# Changes to a minibinder against a Roseobacteraceae carboxymuconolactone decarboxylase family protein

The target is a carboxymuconolactone decarboxylase family protein from Roseobacteraceae, or possibly one domain of it.

Target sequence: MKLRSELPEIAPTSGTQRGAAPIGLLQELPSIELAAIVYLRAWCKGRADREMIGRDFTFVLGEREGKKAAEDWDALMQMLLSGARRPVMRHSLGCECFGGDESAFANMIAAAASQDREDALLFASTLMTGAAAWVAVQVALPLGQAFLRLARNAGLPGTSKVQQTSYRH

Starting binder sequence: MTEQERLEAQAKKIAERVAELTGDPELAKLPPPKTAEERLEFYSKLYDVALKNPEKMKSPLGTFLIFVLMMQIQRAKEAIAAEKAAQ

Predicted starting complex, target first:
């Protein structure tokens, strides 16, 4: 019996362990959050997957916009690694569960896609130091639009916010 | 655009992406589903083809689409259940 895979190696600083604890299933997420987590996991897996990310963005967005999105994604991932308060915990690429750290990251991307800078900063700040969070949000704003277009190119509405008739006046 | 037209456009785009990744152009020719039961059949077929082609679905886009298919299957099941409960 293999108990080692069932006992997380978490000696666990409680913060790190909380960030990995499963809180939901990927297929239940809105498409932008789902995409954000998949691409976070893929980037962290290694160089081959990072190259595939570039090809995916080019395929979906075209050469110019795709190349920029891939560069911005790479920059954001490096900011996350260098600016995080503690290791950002991720599940494996194919795992259907996601944890709190992945949720915070996904919510940052979704807020950026909605152009909600304040919410994007709130979520980024749960993972990163204040200065790093601010810089990451600046990069995330155009990436949120890229993920919105990724979701639309996979046939899903990019947001659950269907703002049709709104009586805000 | 009506909600049904949006759901049909979604189904068409998902099938086109799966067809491109798997190299199976017949998937892009599937008629768009018009009912929740047809969506369940439609997405289940795409899911089965994707799982039979794991090497072609290994990319992050392929992984994302597999989860999208799982989500659409679940939503179709929920819609069928909701329709039966409303009868």
């Amino acid at each position: 019996m293999k108990l080692r895979s069932e006992l997380p190696e978490i000696a666990p600083t409680s913060g790190t362990q909380r960030g990995a604890a499963p809180i939901g299933l990927l297929q239940e997420l809105p498409s932008i959050e789902l995409a954000a987590i998949v691409y976070l996991r893929a980037w962290c897996k290694g160089r081959a997957d990072r190259e595939m990310i570039g090809r995916d963005f080019t395929f979906v967005l075209g050469e110019r916009e795709g190349k920029k999105a891939a560069e911005d994604w790479d920059a954001l991932m490096q900011m996350l690694l260098s600016g995080a308060r503690r290791p950002v915990m991720r599940h494996s690429l194919g795992c259907e569960c996601f944890g709190g750290d992945e949720s915070a990251f996904a919510n940052m991307i979704a807020a950026a896609a909605s152009q909600d800078r304040e919410d994007a900063l709130l979520f980024a700040s749960t993972l990163m130091t204040g200065a790093a969070a601010w810089v990451a949000v600046q990069v995330a704003l155009p990436l949120g639009q890229a993920f919105l277009r990724l979701a639309r190119n996979a046939g899903l509405p990019g947001t659950s916010k269907v703002q049709q008739t709104s009586y805000r006046h | 655009m009506t909600e049904q037209e949006r759901l049909e456009a979604q189904a068409k785009k998902i099938a086109e992406r799966v067809a491109e990744l798997t190299g199976d152009p017949e998937l892009a020719k599937l008629p768009p589903p018009k009912t929740a039961e047809e969506r369940l059949e439609f997405y289940s077929k795409l899911y089965d083809v994707a799982l039979k082609n794991p090497e072609k679905m290994k990319s992050p886009l392929g992984t994302f689409l597999i989860f999208v298919l799982m989500m659409q299957i679940q939503r179709a099941k929920e819609a069928i259940a909701a329709e039966k409960a409303a009868q």

All structures and binding effects here are model predictions, and experiments might show otherwise.

## Pro60Ile

Pro60Ile is predicted to reduce binding to the target. In the starting design, which is the initial baseline, Pro60 lies in the binder's fifth helix and rests against target Tyr39, Ala42 and Met52. The mutant cannot be placed on the target with confidence, so its contacts are unknown. Proline's compact ring and restrained backbone may suit this spot better than a branched chain. Proline is retained.

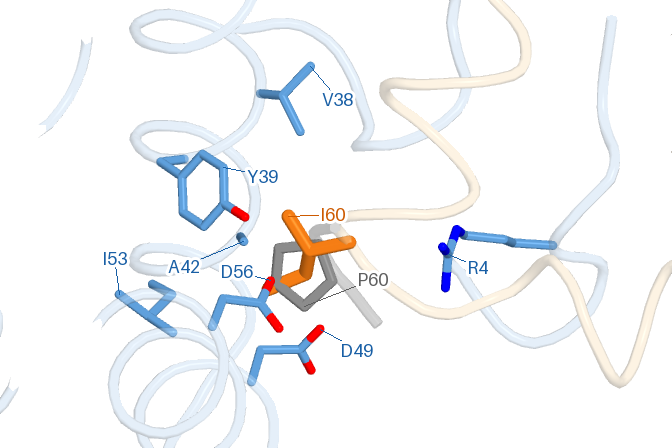
Pro60Ile near target Tyr39, Ala42, Asp49 and Ile53, with the old side chain in gray, the new one in orange and target residues in blue. In every panel, a dashed line is a polar contact in that particular model; some don't hold up in repeat predictions, and the text doesn't count them.

## Leu61Val

The Leu61Val mutant is computed to be a poorer binder than the baseline. Binder Leu61 hydrogen-bonds through its backbone to target Tyr39 and Asp56, and packs against Asp56 and Phe59. No reliable binding mode emerges with valine. Being shorter and branched close to the backbone, it may fail to reach the aromatic ring and fit the helix less comfortably. Leucine stays.

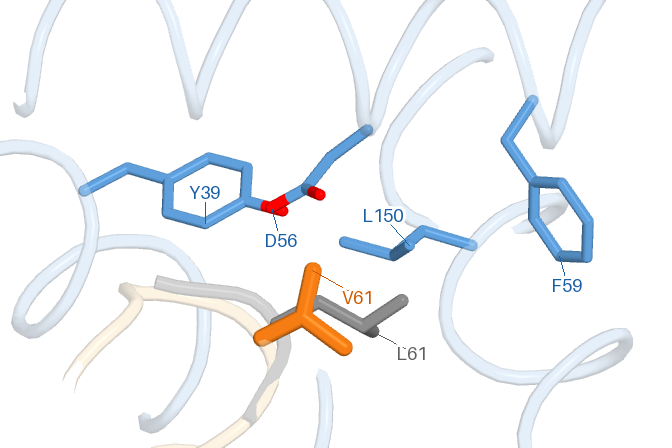
Leu61Val beside target Tyr39, Asp56, Phe59 and Leu150.

## Lys13Gln and Glu20Ala

Carrying Lys13Gln and Glu20Ala, the binder is predicted to interact far more strongly than the baseline does. Both changes lie in its first helix. Lys13 lay against target Gly155, whereas glutamine only grazes Arg152. Ala20 keeps the contact that glutamate made with target Phe59, plausibly with less cost for burying a charge beside a nonpolar ring.

Elsewhere, binder Arg17 gains hydrogen bonds to the backbone of target Arg149 and Leu150, and binder Phe64 reaches Ala151, while binder Gln10 and Val68 leave target Leu156. Neither change can be credited alone. Both are carried forward as the new baseline.

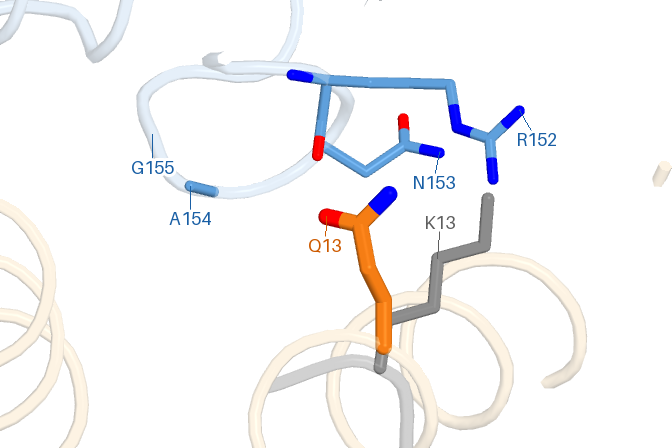
Lys13Gln with target Arg152, Asn153, Ala154 and Gly155.

## Arg75Ile

Predicted binding falls after Arg75Ile. Arg75, in the binder's fifth helix, leans on target Leu156, which isoleucine scarcely reaches. A hydrophobic residue might seem the natural partner for leucine, but arginine also has a nonpolar stem, and its greater length may be what matters here. The baseline keeps arginine.

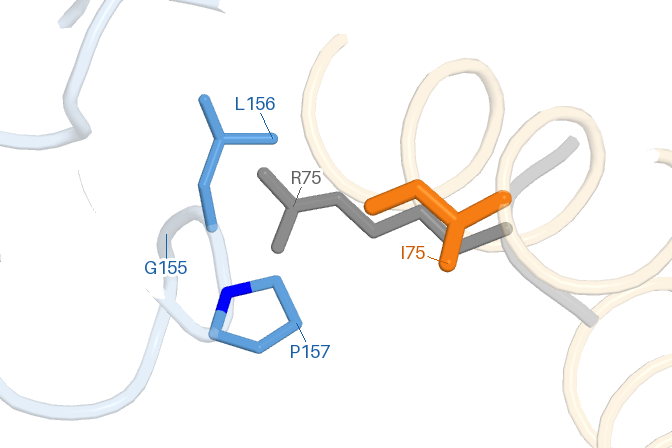
Arg75Ile near target Gly155, Leu156 and Pro157.

## Ala20Met and Leu61Val

The mutant combining Ala20Met and Leu61Val is modelled as a severely impaired binder. In the baseline, both binder positions touch target Phe59, and Leu61 also bonds to Tyr39 and Asp56. The mutant has no dependable docked structure. Since Leu61Val was already unfavorable alone, the result says little about methionine at position 20. Neither change is kept.

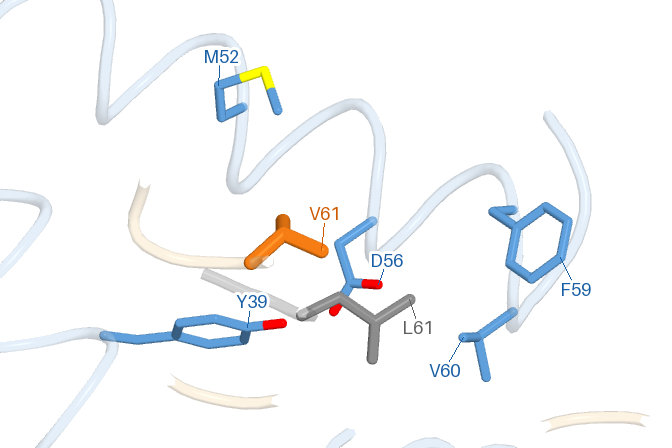
Leu61Val among target Tyr39, Met52, Asp56, Phe59 and Val60.

## Ser59Asn

With Ser59Asn, the expected interaction is much weaker than the baseline's. Binder Ser59 sits in the loop just before Pro60 and contacts target Met52. With asparagine, the arrangement of the complex becomes uncertain. A small serine often caps the start of a helix, and a larger side chain may disturb that geometry or crowd the target. Serine remains.

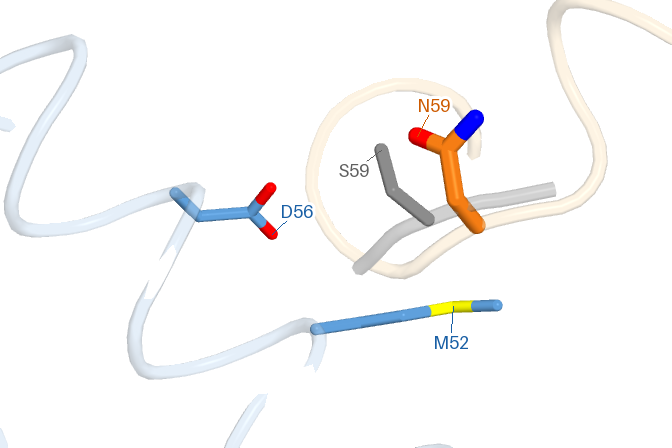
Ser59Asn next to target Met52 and Asp56.

## Arg17Trp and Ala20Val

Computed binding is essentially unchanged after Arg17Trp and Ala20Val. Binder Arg17 hydrogen-bonds to the backbone of target Arg149 and Leu150, whereas tryptophan spreads across Phe59, Val60, Leu150 and Asn153. Val20 touches target Phe59 as alanine did. Binder Gln10 also picks up target Gly155, and binder Phe64 loses Ala151. Broad packing may compensate for the missing hydrogen bonds, although valine's share cannot be separated. The baseline stands.

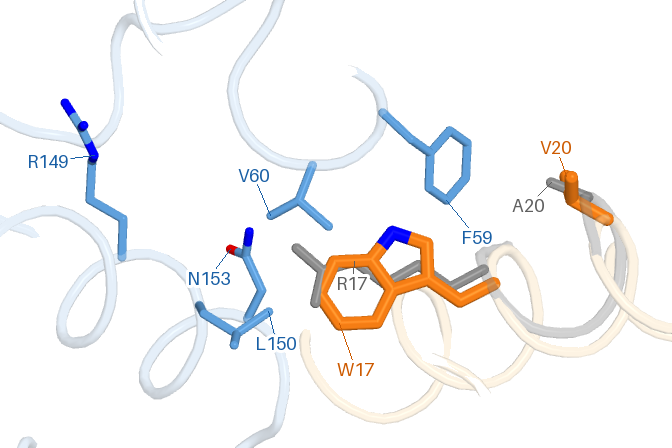
Arg17Trp and Ala20Val with target Phe59, Val60, Arg149, Leu150 and Asn153.

## Arg17Ile

The prediction for Arg17Ile is an impaired binder. Isoleucine cannot donate arginine's hydrogen bonds to the backbone of target Arg149 and Leu150, and it contacts only Asn153. Binder Gln10 again gains target Gly155, and binder Phe64 again loses Ala151. Comparison with the tryptophan mutant suggests that hydrophobicity is insufficient unless the side chain is large enough to span the site. Arginine is retained.

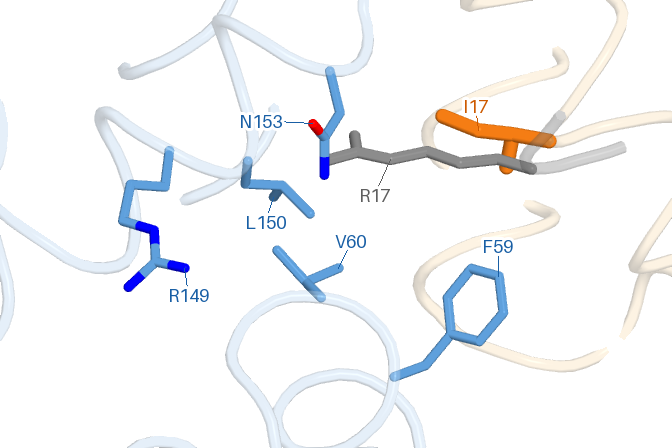
Arg17Ile facing target Phe59, Val60, Arg149, Leu150 and Asn153.

## Arg17Gln and Phe67Tyr

Bearing Arg17Gln and Phe67Tyr, the binder is predicted to hold the target far more weakly than the baseline does. Gln17 gives up arginine's bonds to the target backbone and only brushes Leu150. In the fifth helix, Phe67 packs against target Leu26, Leu34 and Glu96; tyrosine keeps the leucines but loses Glu96, and binder Met70 parts from target Gln27. The added hydroxyl may be awkward in this largely nonpolar site, but its effect is not isolated. Both changes are dropped.

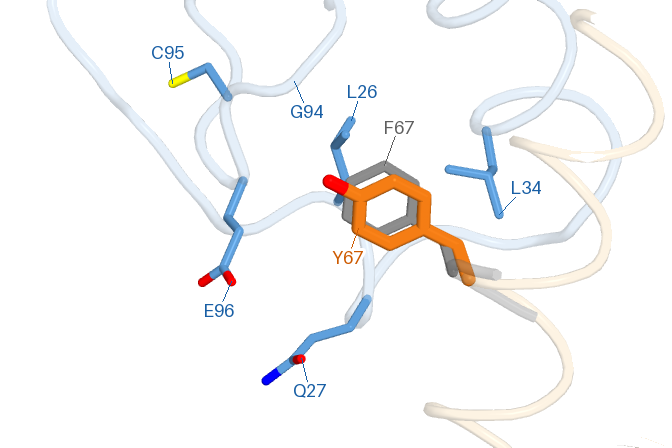
Phe67Tyr among target Leu26, Gln27, Leu34, Gly94, Cys95 and Glu96.

## Arg6Asp and Arg17Gln

Modelled binding drops sharply after Arg6Asp and Arg17Gln. Position 6, early in the binder's first helix, makes no lasting target contact with either residue. Gln17 rests against target Ala154 and lacks arginine's bonds to Arg149 and Leu150. Glutamine is common to this mutant and the previous one, which suggests that it is too short to replace arginine, though an indirect effect of reversing the charge at position 6 remains possible. The baseline is unaltered.

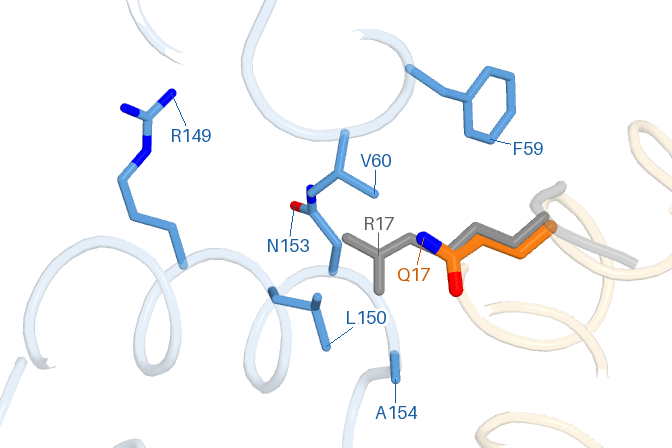
Arg17Gln near target Phe59, Arg149, Leu150, Asn153 and Ala154.

## Met71Arg

The Met71Arg mutant is computed to be an improved binder. Met71, in the binder's fifth helix, packs against target Gln27 and Gly155. Arginine keeps the Gln27 contact and adds hydrogen bonds to Ser31 and to the backbone of Leu29 and Ala154. Its stem appears to stand in for methionine while its tip engages polar groups that methionine leaves unused. This mutant becomes the baseline.

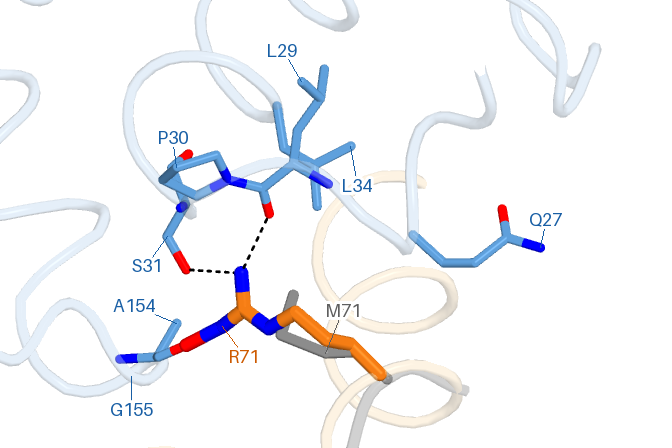
Met71Arg with target Gln27, Leu29, Ser31, Ala154 and Gly155.

## Phe64Glu

With Phe64Glu, the predicted interaction is far weaker than that of the baseline. Binder Phe64 projects from the fifth helix into a site formed by target Ser31, Leu34, Ala35, Leu150 and Ala151. The mutant yields no trustworthy complex. Glutamate would remove the aromatic surface and put a charge in mostly hydrophobic surroundings, which probably accounts for the loss. Phenylalanine stays.

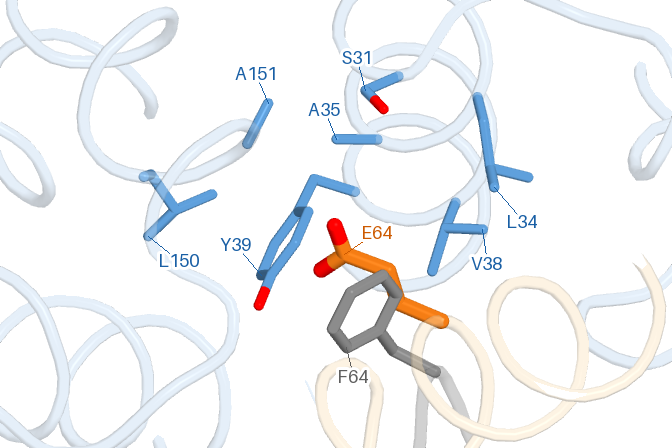
Phe64Glu among target Ser31, Leu34, Ala35, Val38, Leu150 and Ala151.

## Leu61Val

Binding after Leu61Val, now made in the baseline containing Arg71, is predicted to be greatly reduced. Valine retains leucine's backbone bond and packing with target Asp56, but loses the bond to Tyr39 and the contact with Phe59. Binder Arg17 also loses its bond to target Arg149. New packing of binder Pro60 against target Ile53, and of binder Arg71 against Ser31, evidently does not compensate. This supports the inference that position 61 needs leucine's reach, and leucine is kept.

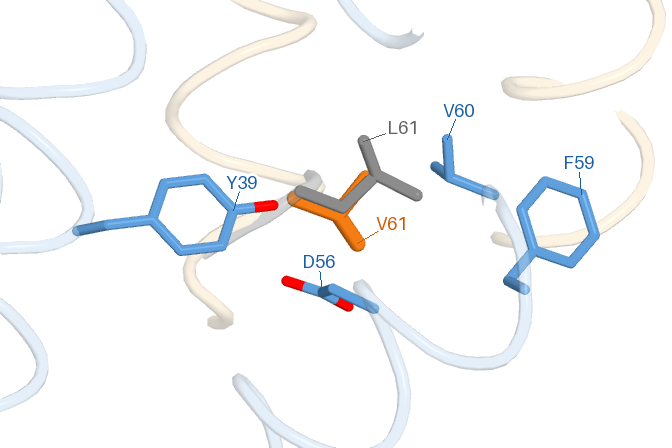
Leu61Val beside target Tyr39, Asp56, Phe59 and Val60.

## Gln72Glu

The prediction for Gln72Glu is an improved binder. Gln72, in the binder's fifth helix, has only a glancing contact with target Ala154, and glutamate has no persistent target partner, so the contacts do not explain the gain. An effect on overall charge or helix stability is conceivable. The change is carried into the baseline.

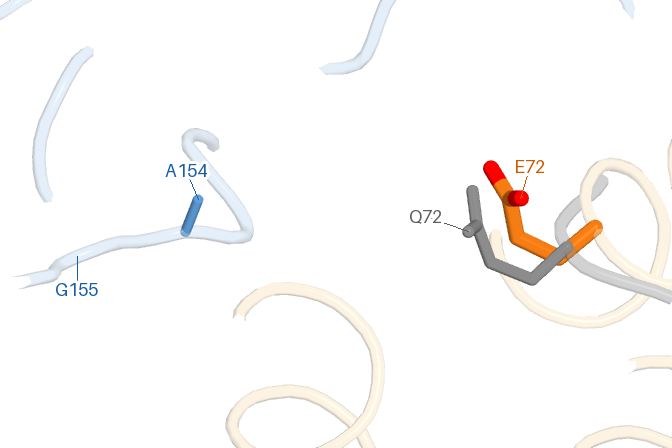
Gln72Glu near target Ala154 and Gly155.

## Ala9Leu and Gln10Leu

Carrying Ala9Leu and Gln10Leu, the binder forms an interaction expected to roughly match the baseline's. In its first helix, Ala9 lies against target Leu156 and Gln10 skims Asn153. Neither leucine makes a consistent target contact. These positions appear peripheral, so the added hydrophobic surface finds no partner and the lost contacts cost little. The changes are not adopted.

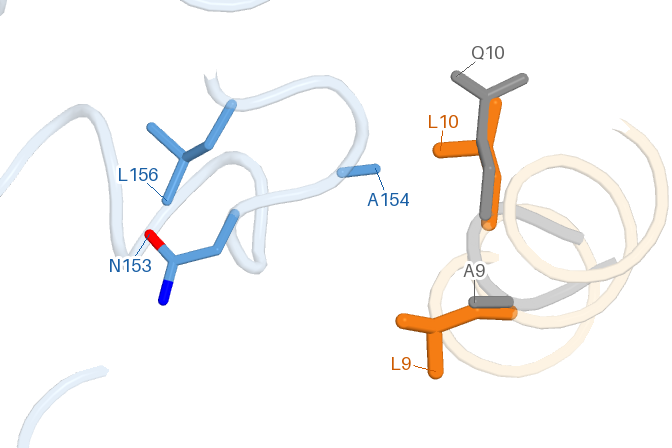
Ala9Leu and Gln10Leu near target Asn153, Ala154 and Leu156.

## Ile14Gln

Predicted binding stays about level after Ile14Gln. Ile14, also in the binder's first helix, packs against target Asn153, whereas glutamine settles on no target residue. That contact therefore seems to contribute little. Isoleucine remains in the baseline.

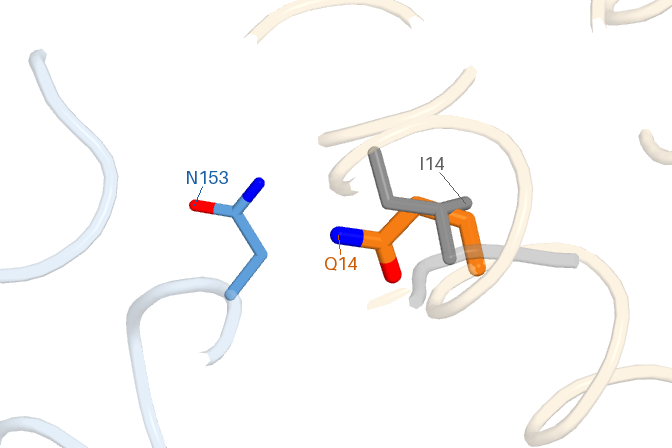
Ile14Gln beside target Asn153.

## Ser59Asp

The Ser59Asp mutant is modelled as a weaker binder. In this baseline, binder Ser59 only lightly touches target Met52 and Asp56. Aspartate packs against both and forms a salt bridge with target Arg55, and binder Met1 gains a contact with target Gly155. However, the new carboxylate lies close to the like charge of Asp56, and repulsion may offset the salt bridge. Since neutral asparagine was also unfavorable, size or loop geometry probably matters too. Serine is retained.

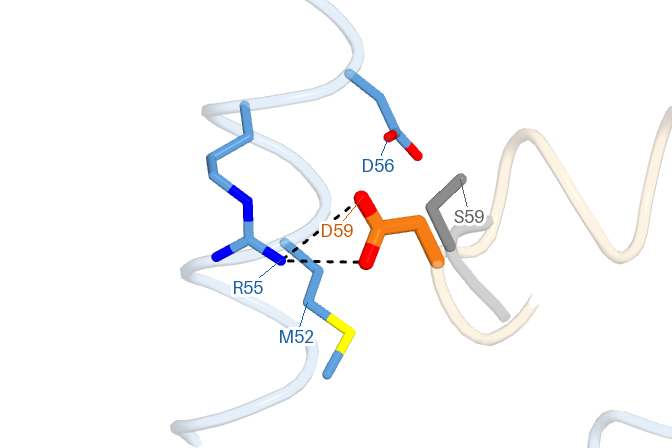
Ser59Asp with target Met52, Arg55 and Asp56.

## The final design and what the target favors

The best design overall carries Lys13Gln, Glu20Ala, Met71Arg and Gln72Glu. It is predicted to bind far better than the starting design, with a confidently modelled interface.

Final binder sequence: MTEQERLEAQAKQIAERVAALTGDPELAKLPPPKTAEERLEFYSKLYDVALKNPEKMKSPLGTFLIFVLMREIQRAKEAIAAEKAAQ

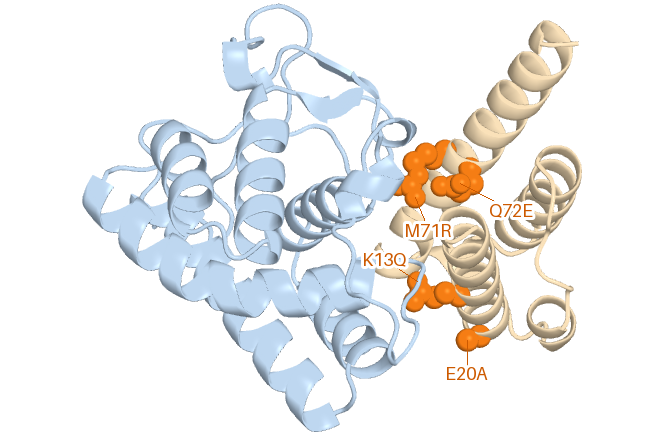
The whole final complex, with the target in pale blue, the binder in pale orange and side chains that differ from the start as orange spheres.

The predictions favor a largely hydrophobic core on the binder's fifth helix, preceded by a small serine at position 59. Pro60 fits against target Tyr39, Ala42 and Met52, Leu61 reaches Phe59 while its backbone bonds to Tyr39 and Asp56, and aromatic Phe64 occupies the site around Leu34, Ala35 and Ala151. Binder Phe67 covers target Leu26 and Leu34, and binder Thr63 and Met70 extend the surface, although none of these was varied alone.

Around this core, the predictions favor long side chains, particularly hydrogen-bond donors that reach the target's backbone. Binder Arg17 bonds to target Arg149 and Leu150, and binder Arg71 to Leu29 and the nearby Ser31, while arginine is preferred to isoleucine at binder position 75. Tryptophan at 17 is tolerated, at least alongside Val20. Binder Gln13, which in the final design bonds to the backbone of target Asn153, and Ala20, against target Phe59, are favored as a pair. Glu72 is favored without an evident contact, and binder positions 9, 10 and 14 appear permissive.

The binder changes that the predictions disfavor are a charge at 64, valine at 61, isoleucine at 60, asparagine or aspartate at 59, and shorter residues at 17, namely isoleucine and probably glutamine.